The binder covers a patch on an RNase H type-1 domain-containing protein from Bacillus, made up of an exposed beta strand, the helix beside it and nearby loops. The strand offers backbone hydrogen bonds, and the patch mixes aromatic side chains with charged ones. All structures and binding outcomes here come from computation, and none has been measured experimentally.

Target sequence, possibly one domain of the protein: MASINGIEIKTYTIKRGHEGEPLQQAVVYIDGKKAGYISDGDWGGPMVLSFSNYDLTVIKQRLFAYAKHENFISSMSGDIEMLFALLLGYVNLEKVYKKNSKKNKDFILLVVGLRENYLKGWSINSELVYWKLENYDQKDLNNFIKKIKKSEGCSEVIMFQKQKDFHISTHDFIRI

Starting sequence of the 73-residue minibinder: GFIEEDGYYVYITAVEPDKDKDGNPVLVVETEVYDAKTKKFAIALVERVPAPDGKLSKSMEKEIRAKLLAILN

A model of the two together, with the target as the first chain:
Amino acid sequence: MASINGIEIKTYTIKRGHEGEPLQQAVVYIDGKKAGYISDGDWGGPMVLSFSNYDLTVIKQRLFAYAKHENFISSMSGDIEMLFALLLGYVNLEKVYKKNSKKNKDFILLVVGLRENYLKGWSINSELVYWKLENYDQKDLNNFIKKIKKSEGCSEVIMFQKQKDFHISTHDFIRI
Amino acid sequence: GFIEEDGYYVYITAVEPDKDKDGNPVLVVETEVYDAKTKKFAIALVERVPAPDGKLSKSMEKEIRAKLLAILN
């Protein structure tokens, strides 16, 4: 599944809530090691986080570094729920990519970095703006990206040309 | 709506109601563009537009089409 700076959601599980209702959980990994889980809030409350303090600090730092790099920072001032919602957004966009890339091997997904957007709870990916493209050579693609940045008023565009591109690693995070 | 302009066909292929983070009505709009000569897919955009009355107006359709054609030209 999609990952950001080594933070990955690999599996969903279902647990029982306080009244026996099914609640979804997602297991979170740091660099391939299970770190904990996030789940639906019981009684419709906030997201439940089950991590050590150390692991949660690492997760927050790595997701925040990405959100800062992509100019989400004004919408995501350290709210861990919003940072997880961004990761879940990319998990859902990976599903869009898989569906479209089966039809066309040259399929490209461009995601616009969203200023002033935030994600809340589990319902998240509808806030991302994205473009579907096919069969562009590199020169035409670079020119098209420049036009998209102007049209959307953004400094960053994220390109997915292969399934592996959903394993996101920011330049600043790797070099530290 | 279908329109041929500047050698492209522009279709609004999906309009789905939704709400923004504050609960205000929006529409999730997918627009597809095809080369009018070859009939092949060129680009698509998925975006959210404000919709206080829950409907996609003709002026919004015109703005979406103009945006896509400007990017293609």

At the start, the binder's third strand pairs with the target's, A44 with target K132 and V46 with target Y130. Binder I43, L45, K67, L68 and I71 surround target W131, while binder E30 forms a salt bridge with target K132. Each round mutates the current lead, initially this design, and is compared with it.

In round 1, what do V46->A and R48->Y do in the binder's third strand?

Result: The predicted effect is negative, and the starting design stays. V46 lay against target Y130, and R48 hydrogen-bonded to the backbone of target S126 and touched E127. The variant cannot be placed reliably. Alanine offers less nonpolar surface and tyrosine removes a positive charge near a glutamate, so either could be responsible.

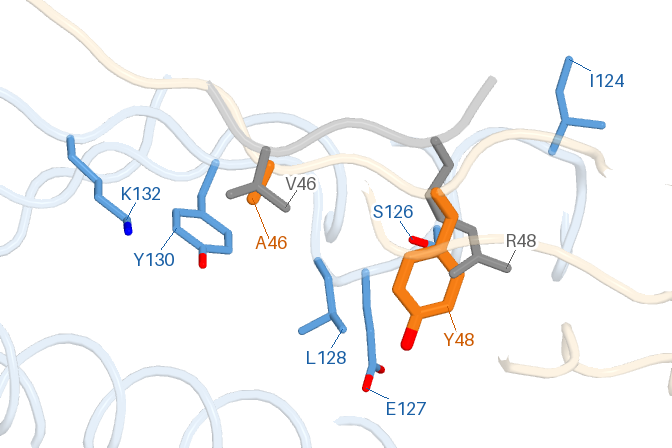
V46->A and R48->Y near target S126, E127 and Y130, with old side chains in gray, new ones in orange and target residues in blue. Each close-up shows one of several predicted models, with close polar atoms joined by dashes; the description keeps to bonds found in a majority of the models.

How does round 2 fare with D18->S, A42->V and, in the helix, I71->V?

Result: Predicted binding is stronger, and this becomes the current lead. V71 keeps contact with target W131 and K147, trading F144 for I148 and losing a hydrogen bond to K147. V42 only grazes the target, and position 18 makes no lasting contact. Binder K21 gains a backbone hydrogen bond to target E127. No single mutation can be credited.

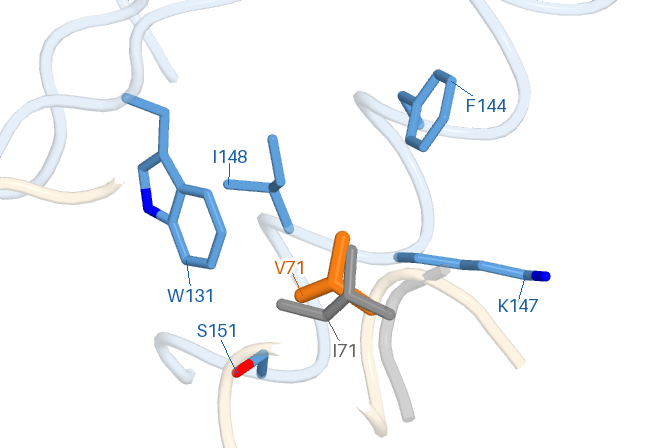
I71->V beside target W131, F144, K147 and I148.

What follows from E30->P, I43->L and R48->L in round 3?

Result: These strand mutations are disfavored by the calculation and dropped. The binder settles into a different pose. L43 leaves target W131, L133 and F144 for a site around Q61, H171 and F173. P30 meets target T57 and Q61, and L48 is out of contact. Losing E30's salt bridge and R48's hydrogen bonds may weaken the original arrangement, and proline also suits strands poorly.

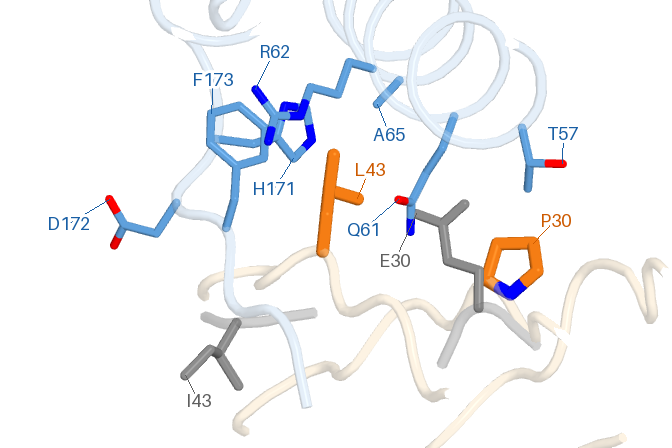
I43->L and E30->P near target T57, Q61 and F173, with the old binder laid onto the new pose.

Round 4 brings E30->D, V42->M and L72->F. What happens?

Result: The set is expected to reduce affinity sharply, and no dependable pose emerges. Aspartate keeps E30's charge but may be too short to reach target K132. Methionine and phenylalanine add bulk where V42 skimmed target Y136 and L72 touched target F144, so crowding is another possibility.

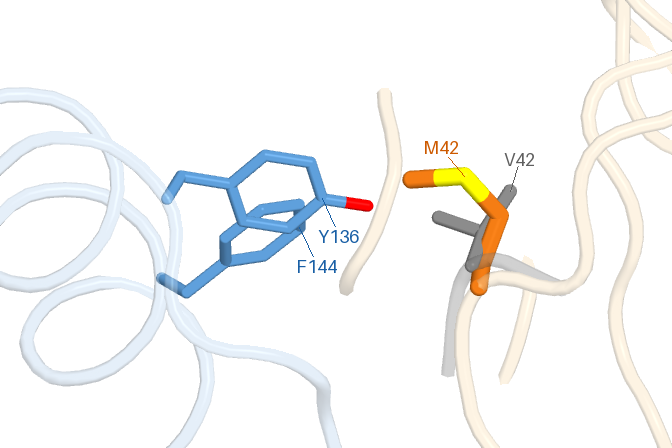
V42->M near target Y136 and F144, with the variant laid onto the earlier design's pose.

Where do D20->R, V71->Y and N73->Q take the design in round 5?

Result: Predicted binding is much weaker, with the binder's position left uncertain. V71 sat against target W131, K147 and I148, where a tyrosine ring may not fit. N73 made a backbone hydrogen bond to target K147, while D20 only brushed target E127. The helix change is a plausible cause, but it is not tested alone.

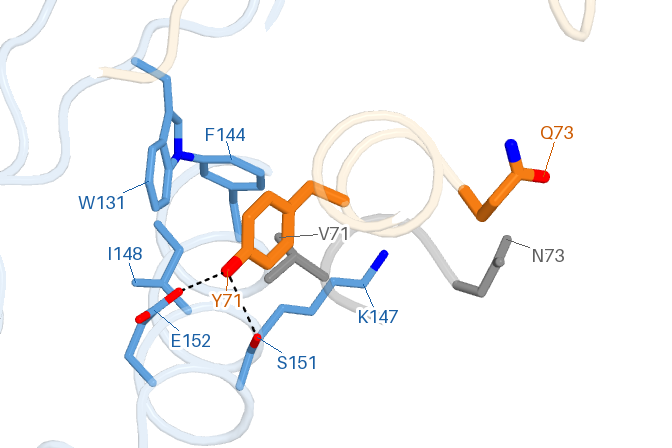
V71->Y and N73->Q beside target W131, K147 and I148.

What does round 6 show for F41->L, V46->T and V71->A?

Result: The calculation strongly disfavors them and finds no trustworthy pose. F41 rested on target K132 and E134, V46 on target Y130, and V71 on target W131. Each replacement is smaller or more polar, so together they probably remove too much nonpolar contact.

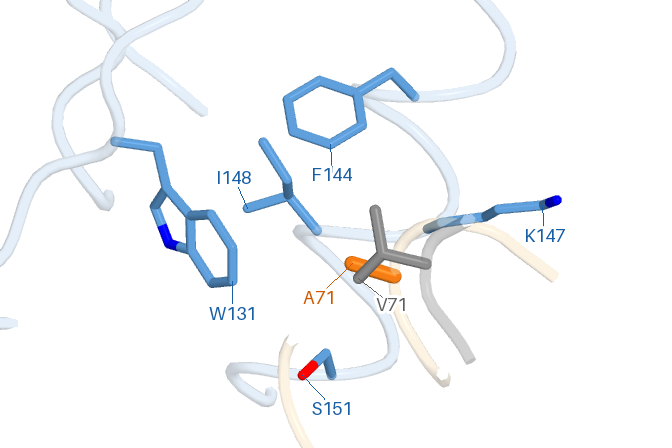
V71->A beside target W131, F144 and K147.

How do I43->A in the third strand and E63->S in the helix perform in round 7?

Result: The pair is favored by the calculation and becomes the current lead. A43 still touches target W131 and F144 but gives up L133, and position 63 stays away from the target. Binder L72 exchanges its contact with target F144 for a backbone hydrogen bond to K147. Binder K21 loses its bond to target E127, and F41 its contact with target K132. A smaller residue at 43 may let the binder settle differently, though the contacts do not clearly explain the gain.

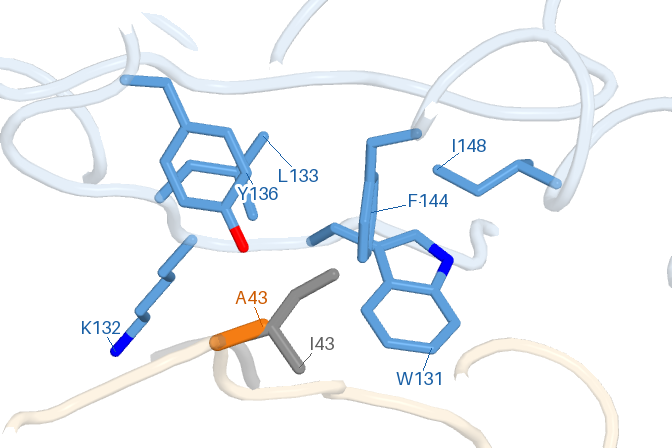
I43->A among target W131, L133 and F144.

For round 8, what is the effect of S18->R, L68->V and V71->I?

Result: They are expected to enhance affinity, and all are carried forward into the current lead. I71 keeps target W131 and F144 and touches S151 in place of K147. V68 contacts target W131 as leucine did, and R18 has no regular partner on the target. The shorter residue at 68 and the longer one at 71 may fit well together, but their contributions are not separated.

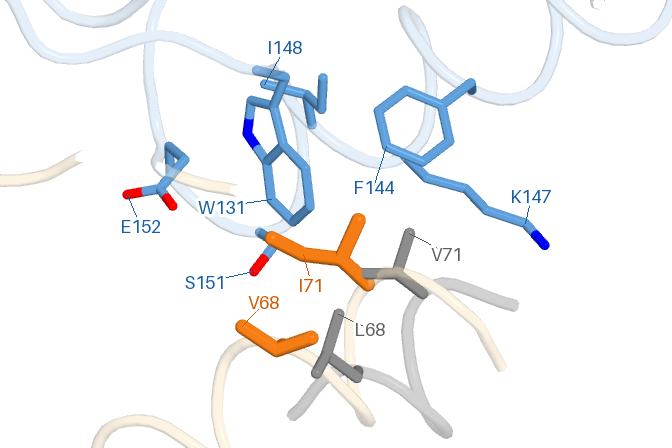
V71->I and L68->V beside target W131, F144 and S151.

What comes of V26->I in the second strand, together with I71->V, in round 9?

Result: The predicted effect is strongly negative. The pose shifts, and V71 touches target W131 and K147 without the contacts I71 made to F144 and S151. Position 26 does not engage the target with either side chain, so any effect there would presumably act through the binder's own structure.

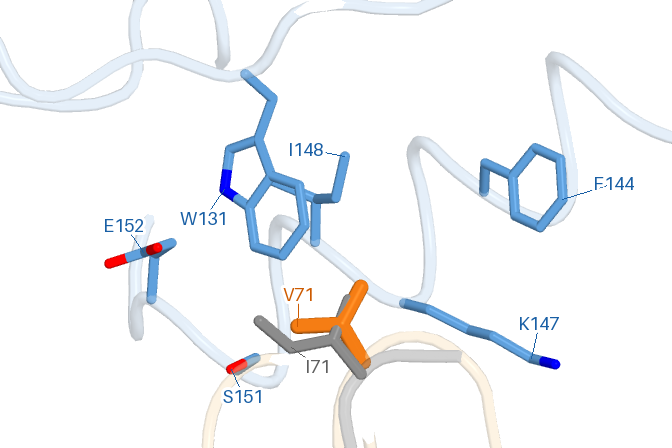
I71->V near target W131, F144, K147 and S151.

Round 10 changes consecutive residues: A44->G, L45->F and V46->F. How does the design respond?

Result: Predicted binding is far weaker, and no reliable complex is found. A44 and V46 paired with the backbone of target K132 and Y130, while L45 lay against target W131. Glycine makes a strand more flexible and the new rings need room, either of which could upset that pairing.

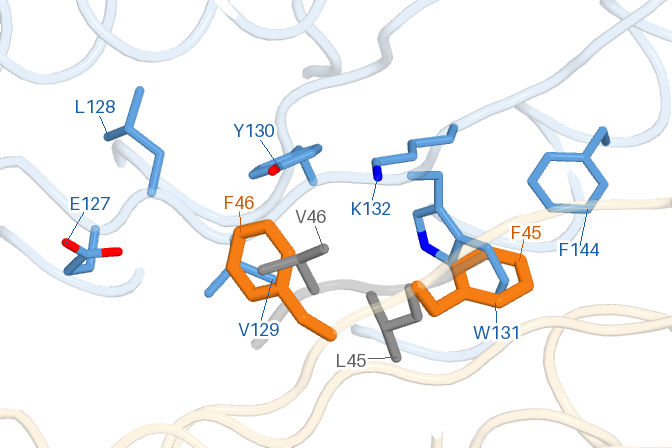
V46->F and L45->F near target Y130, W131 and K132, with the variant laid onto the earlier design's pose.

What about V46->R, R48->M and I71->L in round 11?

Result: They are heavily disfavored by the calculation. R46 keeps the pairing with target Y130 and adds a salt bridge to E127, which M48 now only skims. L71 stays on target W131 and F144, trading S151 for K147 and I148. Elsewhere, binder E30 loses its salt bridge to target K132 and V42 its backbone hydrogen bond to target Y136, while the bond to target K147 passes from L72 to N73. The new charge pair apparently does not make up for the losses.

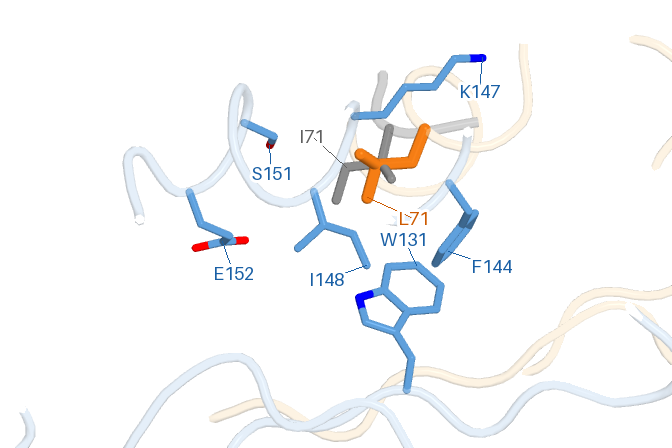
I71->L beside target W131, F144, K147 and I148.

In round 12, how do F2->K, near the binder's N terminus, and I71->V compare with the current lead?

Result: Predicted binding is essentially unchanged, and the lead is kept. Position 2 stays clear of the target. V71 holds target W131 and F144 and touches I148 instead of S151. Valine seems acceptable here, which casts suspicion on V26->I, or its combination with V71, in round 9.

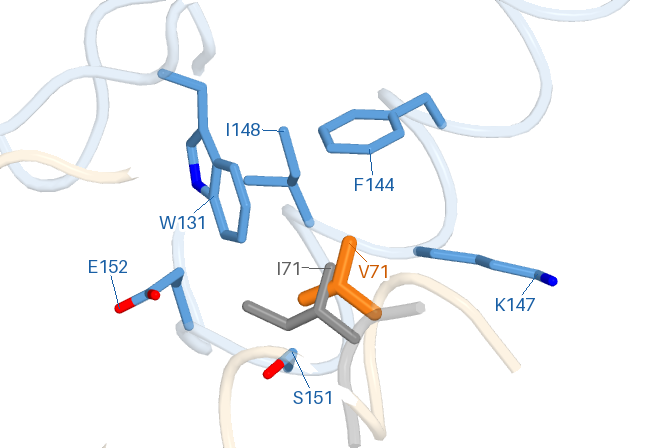
I71->V near target W131, F144, I148 and S151.

What do K21->R, A43->E and N73->H produce in round 13?

Result: A large reduction in affinity is expected, and the pose is unresolved. K21 touched target S123, and N73 was at the fringe of target K147. A43 faced target W131 and F144, so the likeliest problem is glutamate's charge among those aromatic rings, although it is not isolated.

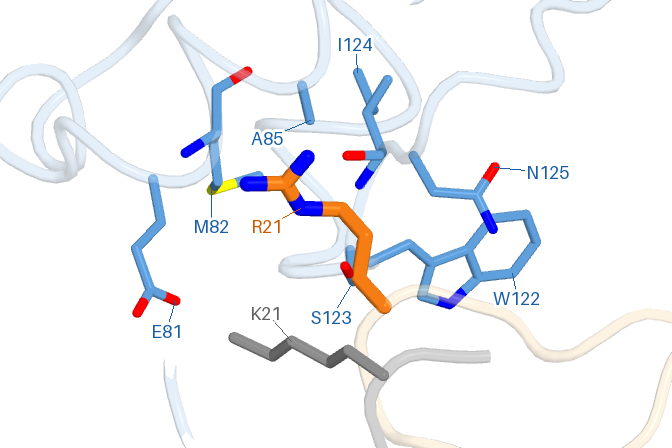
K21->R near target W122, S123 and I124, with the variant laid onto the earlier design's pose.

How does round 14 turn out with L45->F and R48->K?

Result: The predicted effect is large and negative. L45 touched target W131 and R48 touched target E127, but neither replacement holds a contact. Lysine preserves the charge, though with less reach and hydrogen-bonding capacity. Phenylalanine also appeared in round 10, suggesting, without proving, that a ring fits poorly at 45.

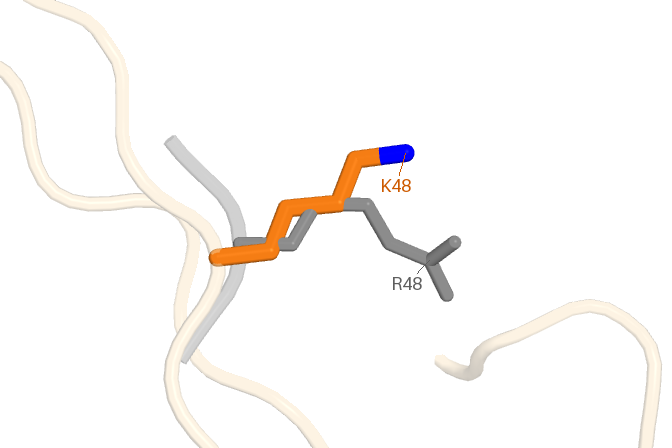
R48->K with the old binder laid onto the new pose and no target residue close enough to draw.

Round 15 combines A36->K, in a loop, with I71->V. What is the outcome?

Result: The predicted effect is about neutral, so the current lead stays. Position 36 makes no sustained contact, and V71 again meets target W131, F144 and I148. This supports the inference that valine and isoleucine both suit position 71.

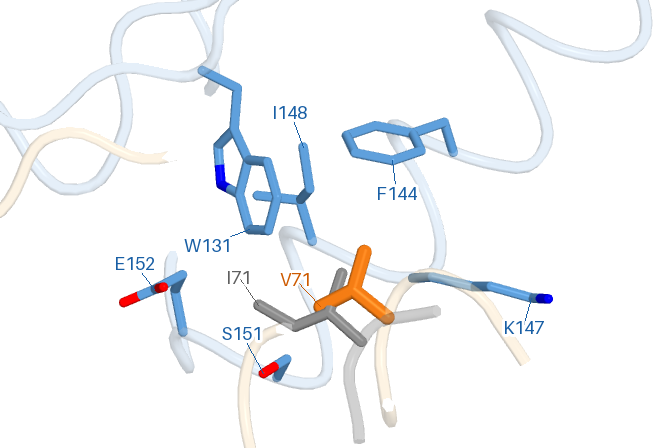
I71->V beside target W131, F144 and I148.

What happens in round 16 with F41->H, A44->W and L45->V?

Result: Predicted binding weakens greatly, leaving no credible pose. F41 lay along target K132 and E134, A44 paired with target K132, and L45 touched target W131. Tryptophan may crowd the paired strands, while histidine is more polar than F41 and valine is shorter than L45.

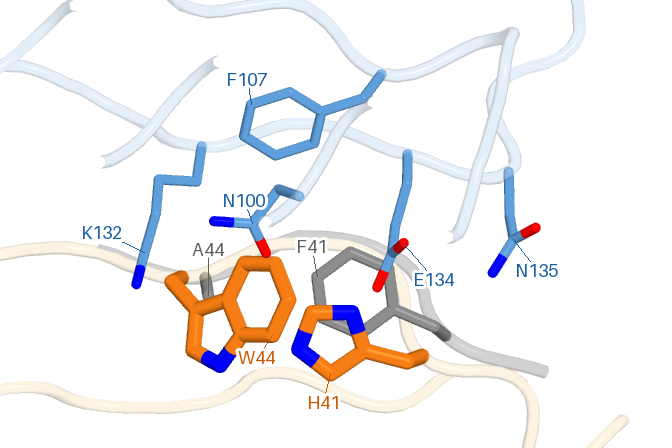
A44->W and F41->H near target K132 and E134.

How do V28->R, A44->E and V46->F fare in round 17?

Result: The calculation strongly disfavors the set and cannot settle on a placement. A44 and V46 paired with target K132 and Y130. Glutamate might attract that lysine, but no benefit shows in this combination, which also repeats the ring at 46. V28 did not engage the target, so arginine there may instead disturb the binder's fold.

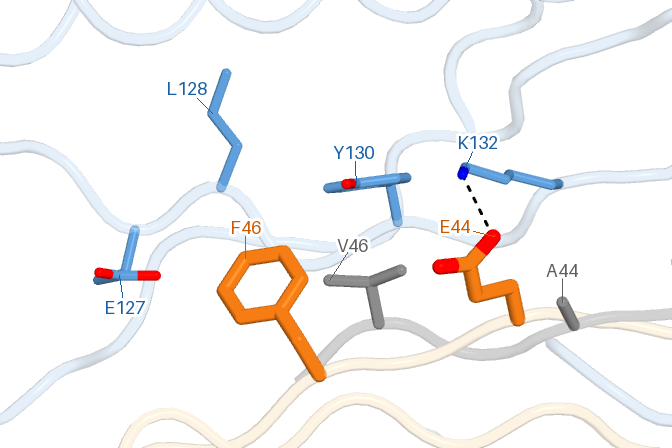
A44->E and V46->F near target Y130 and K132.

In round 18, what do K67->H, I71->W and N73->S do at the helix end of the binder?

Result: They are expected to reduce affinity substantially, and the complex is poorly defined. K67 and N73 had only glancing contacts with target E152 and K147, respectively, whereas I71 nestled against target W131, F144 and S151. Tryptophan is probably too large there, echoing tyrosine in round 5.

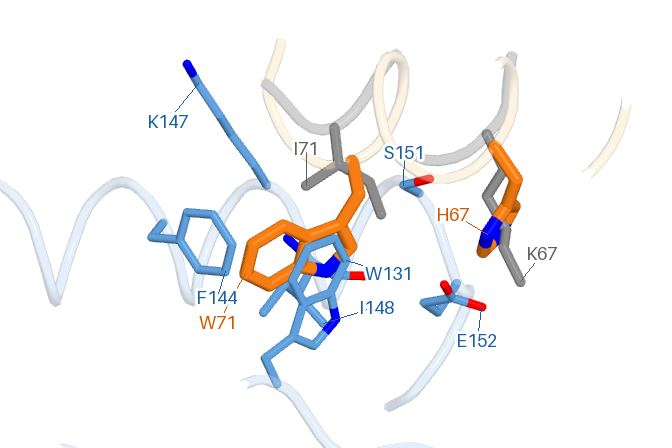
I71->W and K67->H near target W131, F144 and E152, with the variant laid onto the earlier design's pose.

The best design overall comes from round 8. Its predicted binding is much stronger than at the start, and its interface is modelled with confidence. The net mutations are D18->R, A42->V, I43->A, E63->S and L68->V.

Final sequence: GFIEEDGYYVYITAVEPRKDKDGNPVLVVETEVYDAKTKKFVAALVERVPAPDGKLSKSMEKSIRAKVLAILN

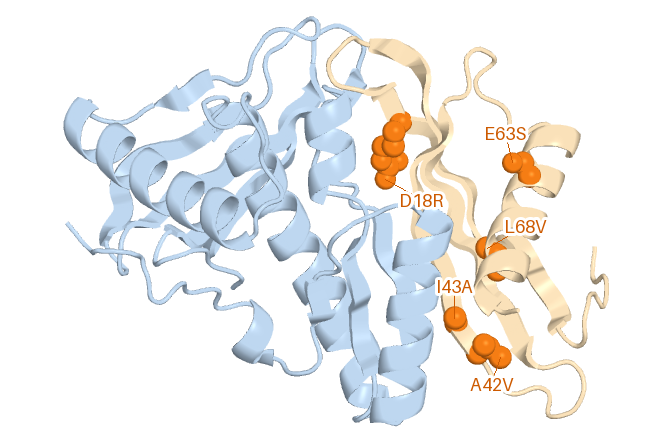
The final complex, with the target in pale blue, the binder in pale orange and side chains that differ from the start as orange spheres.

What, then, does this target want from a binder?

The predictions favor a strand whose backbone pairs with target Y130 and K132, with compact A44 and V46 making the pairing. Around target W131 they favor modest nonpolar side chains: alanine at 43, leucine at 45, valine at 68, and isoleucine or valine at 71, with 43 and 71 also meeting target F144. At the edges, the favored design has E30 bridging to target K132, F41 along target K132 and E134, and R48 beside target E127. Backbone hydrogen bonds link V42 to target Y136 and L72 to target K147.

The calculation disfavors variants with aromatic rings at binder positions 44, 45, 46 or 71, charge at 43, 44 or 46, or replacements of E30, F41 or R48. Even a small change away from the interface, as at 26, may be costly. Because the mutations come in groups, these are patterns across designs and remain uncertain for any single residue.